The target was a haloacid dehalogenase from Candidatus Saccharibacteria. Its binding site for the antibody Fv studied here combined one end of a helix, the N-terminal segment, and neighbouring strands and loops. All structures and outcomes described below came from computational predictions, and none was measured in an experiment.

Target sequence: MRRLRIAVDVDDVLAENAAGVVAFSNQRWGTNLTVDDYDEHWAKMWQVDNAEVERRTAEIVSASLSAGYGHIGGALEVLEHLAQHHHLMIATSRCLQVKGDTIAWIDEHFPGIFASTAVYFSGIWDELTNDSHRATKAELMTQINADVLIDDQLKHCQAVAAHGRNALLFGDYAWNQAATLPAGVVRCTNWYEVEVAIERLASDEPA

Starting Fv: VH: QVQLVQSGAEVKKPGASVKVSCKASGYTFTDYDIHWVRQAPGQGLEWMGYIITRSGKTKYNEKFRGKATMTSDTSASTAYMELSSLRSDDTAVYYCARIEIKKEGFAYWGQGTTVTVSS VL: DIVMTQSPSTLSASVGDRVTITCKASQDIRDDVAWYQQKPGKAPKLLISDATSLQSGVPSRFSGSGSGTEFTLTISSLQPDDFATYFCQQSNSYPPTFGQGTKLEIK

Here is the predicted structure of the unmutated complex.
Amino acid sequence: MRRLRIAVDVDDVLAENAAGVVAFSNQRWGTNLTVDDYDEHWAKMWQVDNAEVERRTAEIVSASLSAGYGHIGGALEVLEHLAQHHHLMIATSRCLQVKGDTIAWIDEHFPGIFASTAVYFSGIWDELTNDSHRATKAELMTQINADVLIDDQLKHCQAVAAHGRNALLFGDYAWNQAATLPAGVVRCTNWYEVEVAIERLASDEPA
Amino acid sequence: QVQLVQSGAEVKKPGASVKVSCKASGYTFTDYDIHWVRQAPGQGLEWMGYIITRSGKTKYNEKFRGKATMTSDTSASTAYMELSSLRSDDTAVYYCARIEIKKEGFAYWGQGTTVTVSS
Amino acid sequence: DIVMTQSPSTLSASVGDRVTITCKASQDIRDDVAWYQQKPGKAPKLLISDATSLQSGVPSRFSGSGSGTEFTLTISSLQPDDFATYFCQQSNSYPPTFGQGTKLEIK
């Protein structure tokens, strides 16, 4: 068994982001969304143009919505164990405007699990504005020398695997359904399945 | 503050067994594995294994498989290591140890338990 | 198992000297190295984690460097309290393994 460098996403891996965004949207803008309607491309989820997305995003940031998210069940228990055997780090696509809230939320819900110097922001918030590909999760994995990514977004897991690293596709969400997964991507529907998958990766020689 | 307090020195005859205790305080016992490390007289350190205190699952260094048995009592915040079929080359100081999350290495050590095996 | 080889086995030095202890791993272990100080009759004390990260309460004259297969513990200006045995340890792969030790003696 070897020590891994594990990069963990925040939204819908540790934090109940989709539930929070949907509930706030329904209350603030009168939408009728469920978690199954959530899409990271908020223009698509809300059916609005980019100017309105920017206005709504500014309201969400101003409200510090992410500071009030619940955490995903099982995450703390499993991460307390994994942190004793592996290097844990955060790899998030959240914008830098919420960096302070993000670090505070991690310290509140996962005390002692992640070093504040091990929280990395990919800087891909521009994806809503047709951004460059330089700020991908796969590129971040190389920069921080991570062995495995845990992320709810299929595109990030696929990109990481395409660069020869492992990815755990977290959750059974409407936005991450796939009939087949490429080599190097394994679905984990909950944190206990993550624990099993990490143990396998730490013990296995590549097939 | 984290403390690991071990049971006292033991003198045993060959063929006997010994059970060393490690009582933890200053943290939630079930949140951290307890490791065991031995040091024979005038020798370096050898990692023996750990116990996952929440589940009772163990991982042993192959060198000590069948020699050492690690258990824990979560209600007493205490880990145990039993050595069986003692031989003179089992004479050593035995330490329990715990890591600090986010950093490698054993940040917390018990004071050590000297086990002497003599005929 | 990963073999950790320390050099020198014994080092004689005077107060104020700069001393260097080297640890070589039998394979690439990234920066997964810890350094310990041990005095007679005492448990080891963790000095450095992750090859370079100084533990809280450890004097700044201690420093670590290296990556891959070669690692160094340096004491910039030796103090009387520093005469002890020093161990490196890898935690890259199970079982964790220790170097054989370097005894630092007063000259």

Residues are numbered sequentially along each chain, not by an antibody scheme. Antibody residues carry the prefix VH or VL, and those without a prefix belong to the target. Each mutant was made from the parent, meaning the best design at that point, and compared with it.

In the starting model, VH covered the target helix around H81, A83, Q84 and H85, and its CDR-H3 reached the loop from G112 to A115. VL lay along M1 and R3 and also met H85, H87 and D147.

The first mutant carried VH E104->I in CDR-H3, where the glutamate had packed against target R3. The substitution was predicted to boost binding greatly, and this mutant became the parent. Isoleucine kept the contact with R3 and also rested against H87. Glutamate beside arginine looks attractive on paper, but the pair had formed no salt bridge. The gain probably came from replacing a charge that was costly to shield from water with a hydrophobic side chain suited to packing.

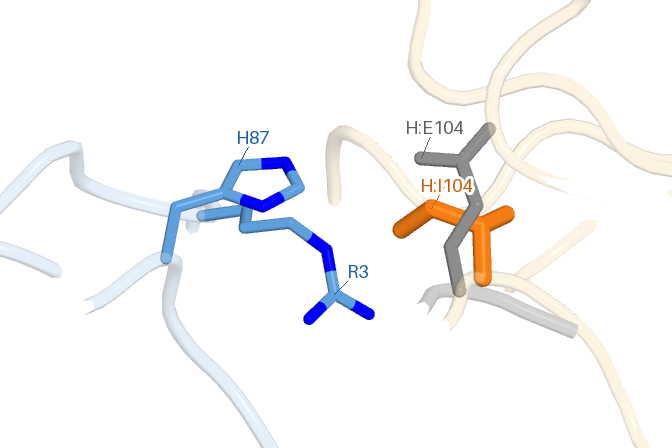
VH E104->I beside target R3 and H87, with the old side chain in gray, the new one in orange and target residues in blue. Only one of the repeated predictions is pictured each time, with dashes for its possible hydrogen bonds; the discussion ignores those that don't recur across predictions.

VL Y94->R changed a CDR-L3 tyrosine that lay against target M1, shared a backbone-to-backbone hydrogen bond with it, and hydrogen-bonded to H85. Predicted binding was about the same, so the parent stayed. Arginine preserved both interactions with M1 but lost the bond to H85. This suggested that the hold on M1, which either long side chain could provide, mattered more here than the tyrosine's hydrogen bond.

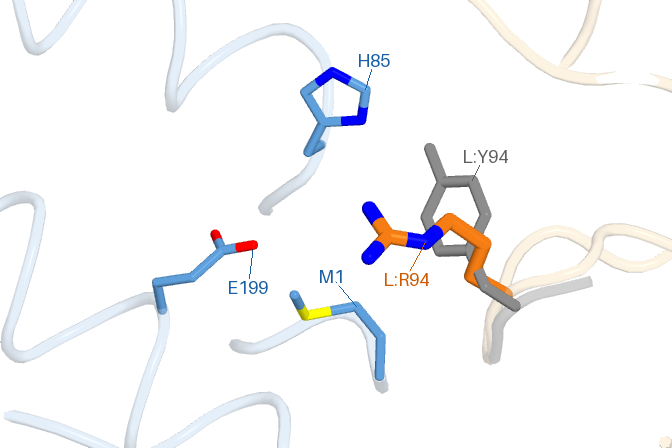
VL Y94->R with target M1, H85 and E199.

In CDR-L1, VL D31->G removed an aspartate that had no lasting contact with the target. The mutant was predicted to bind about as well as the parent and was not kept. Glycine made no steady contact either, although VH K59 now settled against M1. Neither the lost charge nor the extra backbone freedom of glycine seemed to matter much.

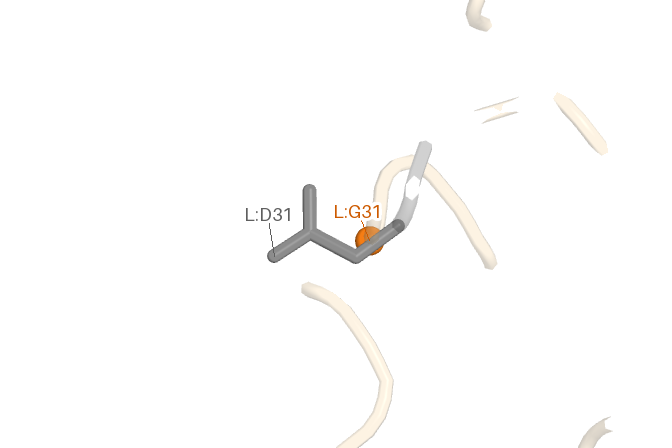
VL D31->G, with no target residue near enough to be drawn.

The next mutant combined VH R54->N/VL D50->L. The CDR-H2 arginine had only grazed target E77, and the CDR-L2 aspartate had been in similarly faint contact with H87. Together the substitutions were predicted to weaken binding, and both were dropped. The asparagine found no stable partner, while the leucine packed against H87 and VH I104 lost its own contact with that histidine. The leucine may simply have traded one contact for another, but its effect could not be separated from that of losing the arginine.

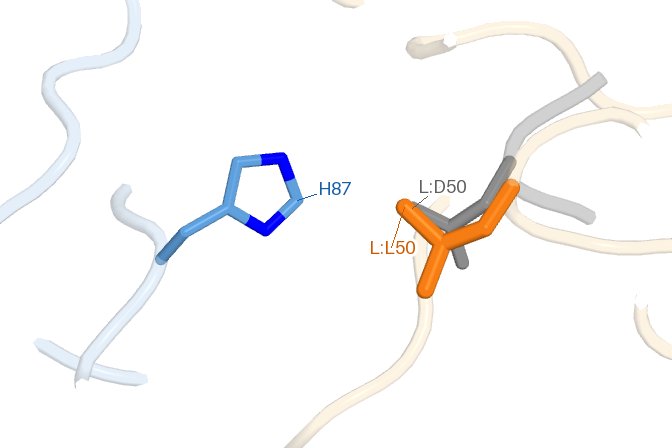
VL D50->L next to target H87.

VH Y32->Q/VL S91->W altered a CDR-H1 tyrosine that leaned on target Q84 and a CDR-L3 serine that held R3 through hydrogen bonding, partly involving the backbone. This was a poorer predicted binder, and the parent was retained. Glutamine only brushed Q84. Tryptophan kept the backbone bond to R3, but packing replaced the rest of the serine's hydrogen bonding. Either the missing ring against Q84 or the added bulk beside R3 could have been responsible.

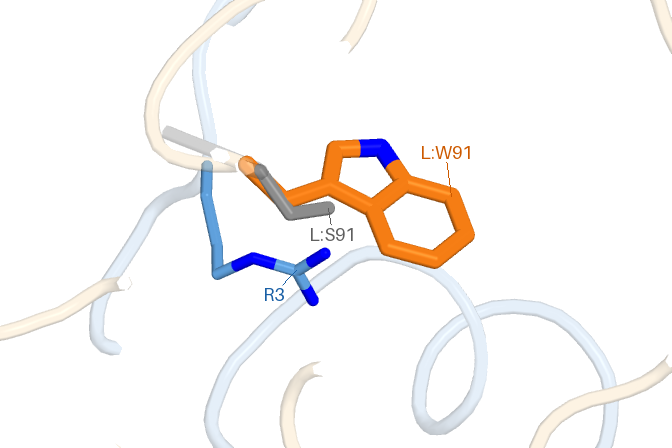
VL S91->W next to target R3.

VH Y32->T/VL D50->H again replaced the tyrosine resting on Q84, this time along with the aspartate at the edge of H87. The pair was predicted to diminish binding sharply and was discarded. The model could not place this mutant on the target with confidence, so there were no new contacts to interpret. Both mutants lacking VH Y32 had fared badly, which hinted that its ring was useful. However, so had both mutants lacking VL D50, and neither position had been changed alone.

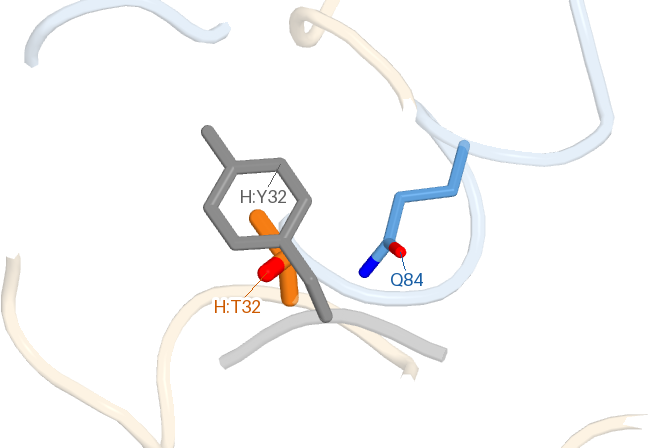
VH Y32->T shown with target Q84.

In VH K102->P/VL D32->N, the outgoing CDR-H3 lysine had stretched across target G112, I113 and F114, and the CDR-L1 aspartate had hydrogen-bonded to H87. The mutant was predicted to bind better, and both substitutions passed into the new parent. Proline sat against F114 and A115, while asparagine packed against R3 and hydrogen-bonded to it. Elsewhere, VH R54 formed a salt bridge with E77, and VH I101 and VH I104 both reached Q84, the latter giving up H87. The charge of VL R30 was also no longer close to that of target R5. Proline may have stiffened CDR-H3 in a useful shape, though this mutant alone could not assign the credit.

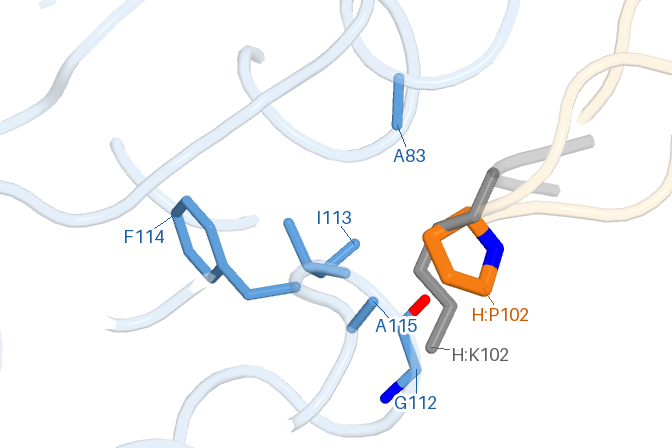
VH K102->P with target A83 and the loop from G112 to A115.

VH T58->A/VL N32->D changed a CDR-H2 threonine with no steady target contact and put aspartate back in place of the asparagine that had engaged R3. Predicted binding was essentially unchanged, and the parent stood. Alanine stayed off the target, and aspartate returned to H87. The like charges of VL R30 and target R5 drew close again, VH P102 lost F114, and VH I104 lost contact with Q84 and H85. Since restoring the aspartate made so little difference, the proline seemed the likelier source of the previous gain, unless the alanine was masking a loss.

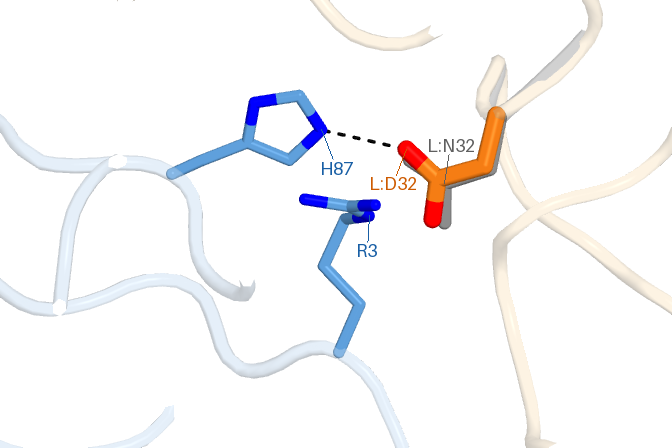
VL N32->D with target R3 and H87.

VH T58->A was then made alone, replacing the same noncontacting threonine. It was predicted neither to strengthen nor to weaken binding appreciably, and was not carried forward. Alanine again had no regular partner on the target. Its neutrality made masking unlikely and supported the view that VL position 32 accepted either aspartate or asparagine.

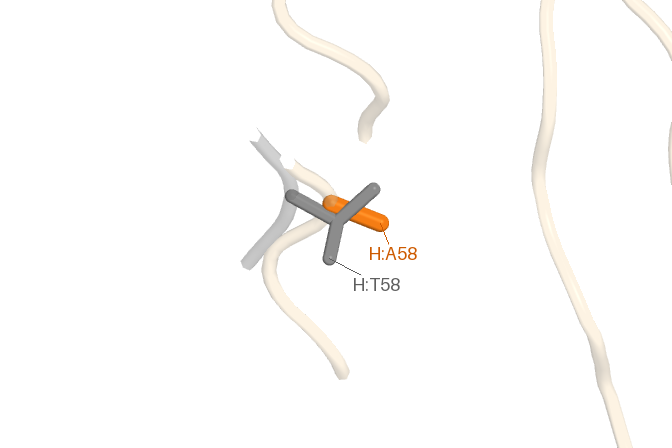
VH T58->A, with no target residue within drawing distance.

VL P96->S exchanged a CDR-L3 proline that did not consistently touch the target. The result was a better predicted binder, which became the parent. Serine made no steady contact either, and the model lost the salt bridge from VH R54 to E77, along with the packing of VH P102 against F114 and of VH I104 against Q84. The contacts therefore did not explain the gain. One possibility was that removing the proline let CDR-L3 settle more comfortably along the target's N-terminus.

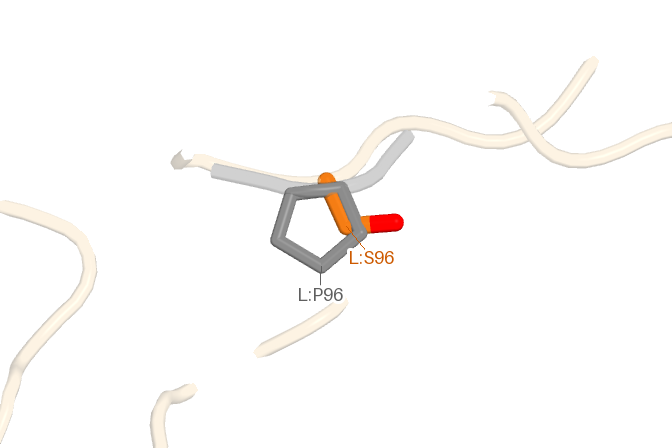
VL P96->S, with no target residue close enough to appear.

VL R30->N replaced a CDR-L1 arginine that packed alongside target R5 and formed a salt bridge with D147. This mutant was predicted to bind worse, so the arginine stayed. Asparagine lost both interactions and merely skimmed N145. Short and neutral, it probably lacked both the reach and the charge that this part of the site rewarded.

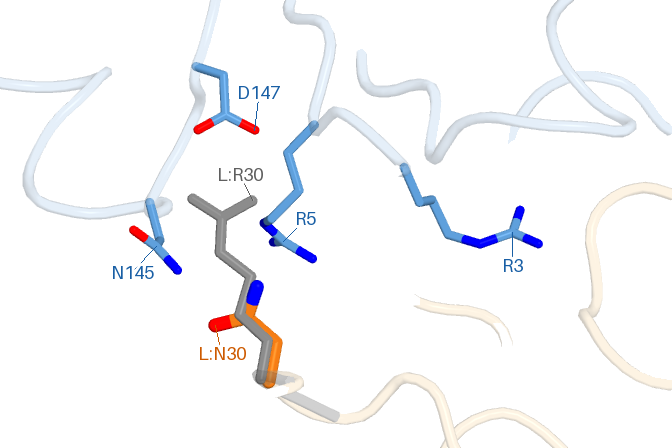
VL R30->N with target R3, R5, N145 and D147.

VH I52->L swapped the CDR-H2 isoleucine lying against target H81 for its isomer. The substitution was predicted to diminish binding and was set aside. Leucine still packed against H81, so the contacts offered no clear cause. Isoleucine branches nearer the backbone than leucine, and that shape may have fitted the histidine or supported the loop better.

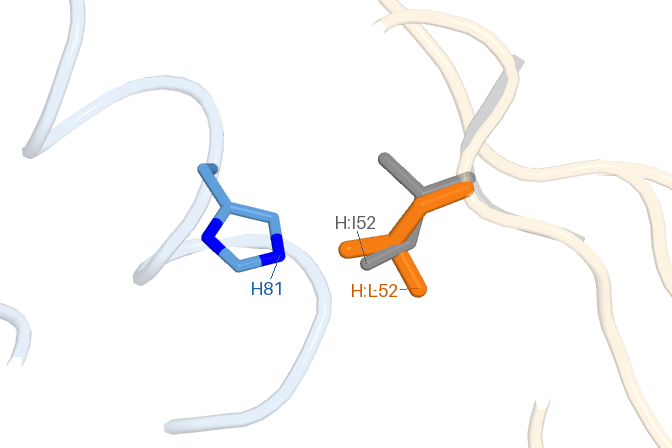
VH I52->L beside target H81.

With VH D33->N, an amide replaced the carboxylate of a CDR-H1 residue that made a backbone hydrogen bond with target Q84 and a hydrogen bond with H85. Binding was predicted to weaken greatly, and the parent was kept. Asparagine nevertheless retained those bonds and added packing against Q84. Around it, VH Y32 came away from Q84, VL S91 lost its backbone bond to R3, VL N32 switched its hydrogen bond from H87 to R3, and VL D50 formed a salt bridge with R3. A charged carboxylate was plausibly a much better partner for H85, and losing it may have unsettled both chains.

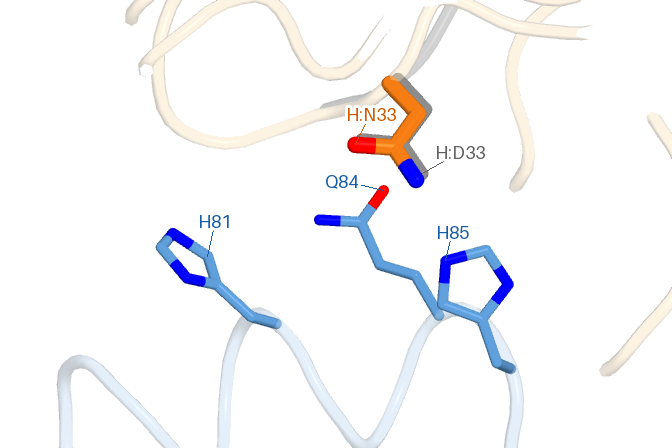
VH D33->N with target H81, Q84 and H85.

VH Y50->F took the hydroxyl off a CDR-H2 tyrosine that rested on target H85. The mutant was a comparable predicted binder and did not replace the parent. Phenylalanine packed against H85 too, suggesting that the ring did the work and the hydroxyl was dispensable.

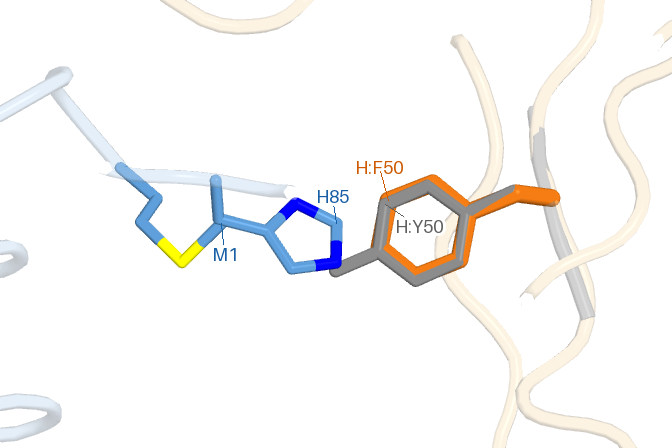
VH Y50->F with target M1 and H85.

VH D31->E/VH Y50->H changed that same tyrosine on H85, together with a CDR-H1 aspartate that made a backbone hydrogen bond with Q84 and sat near the like charge of E80. The combination was predicted to bind worse and was not adopted. Glutamate kept both the bond and the unfavourable charge pairing. Histidine scarcely reached H85, and VL Y94 also stopped packing there, although VH R54 gained a salt bridge with E77 as well as hydrogen bonding and packing with H81. Thinner packing around H85 was a plausible cause, but the glutamate could not be ruled out.

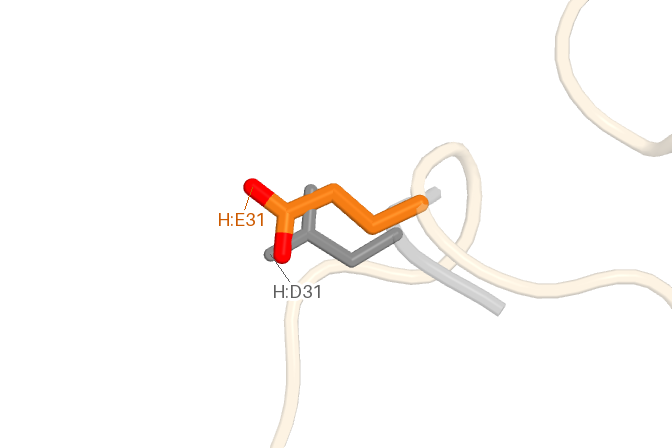
VH D31->E, with no target residue near enough to be shown.

The best design overall was the parent carrying VH K102->P/VH E104->I/VL D32->N/VL P96->S. It was predicted to bind far better than the starting Fv, and its interface was modelled with confidence.

Final Fv: VH: QVQLVQSGAEVKKPGASVKVSCKASGYTFTDYDIHWVRQAPGQGLEWMGYIITRSGKTKYNEKFRGKATMTSDTSASTAYMELSSLRSDDTAVYYCARIEIPKIGFAYWGQGTTVTVSS VL: DIVMTQSPSTLSASVGDRVTITCKASQDIRDNVAWYQQKPGKAPKLLISDATSLQSGVPSRFSGSGSGTEFTLTISSLQPDDFATYFCQQSNSYPSTFGQGTKLEIK

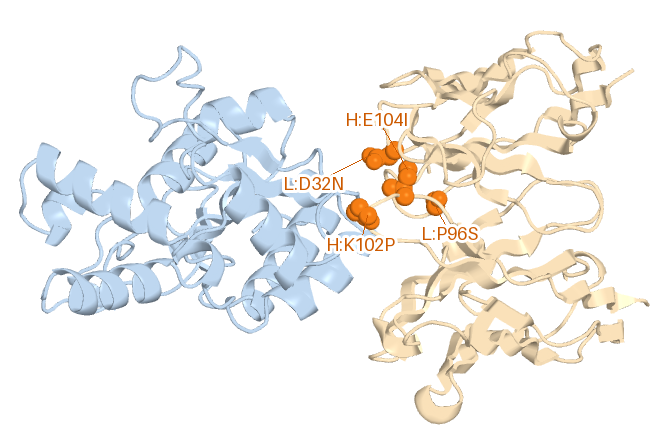
The whole final complex, with the target in pale blue, the Fv in pale orange and the side chains that differ from the start as orange spheres.

Taken together, the predictions favoured a binder that held the target helix with VH and the N-terminal segment with VL. At the helix, they favoured aspartate at VH 33 facing H85, tyrosine or phenylalanine at VH 50 against the same histidine, isoleucine at VH 52 on H81, and probably tyrosine at VH 32 on Q84. In CDR-H3, they preferred hydrophobic isoleucine at VH 104 against R3 and, by inference, proline at VH 102 beside A115. On the other chain, they favoured arginine at VL 30 for D147 and serine over proline at VL 96, with VL S91, VL N92 and VL Y94 maintaining backbone hydrogen bonds to R3 and M1. VL positions 31, 32 and 94 and VH position 58 tolerated the alternatives tried.

The predictions argued against glutamate at VH 104, a short neutral side chain at VL 30 and, less certainly, reduced aromatic packing around Q84 and H85. They also disfavoured leucine at VH 52 and especially asparagine at VH 33, where even a close chemical relative that kept the local contacts was predicted to bind worse.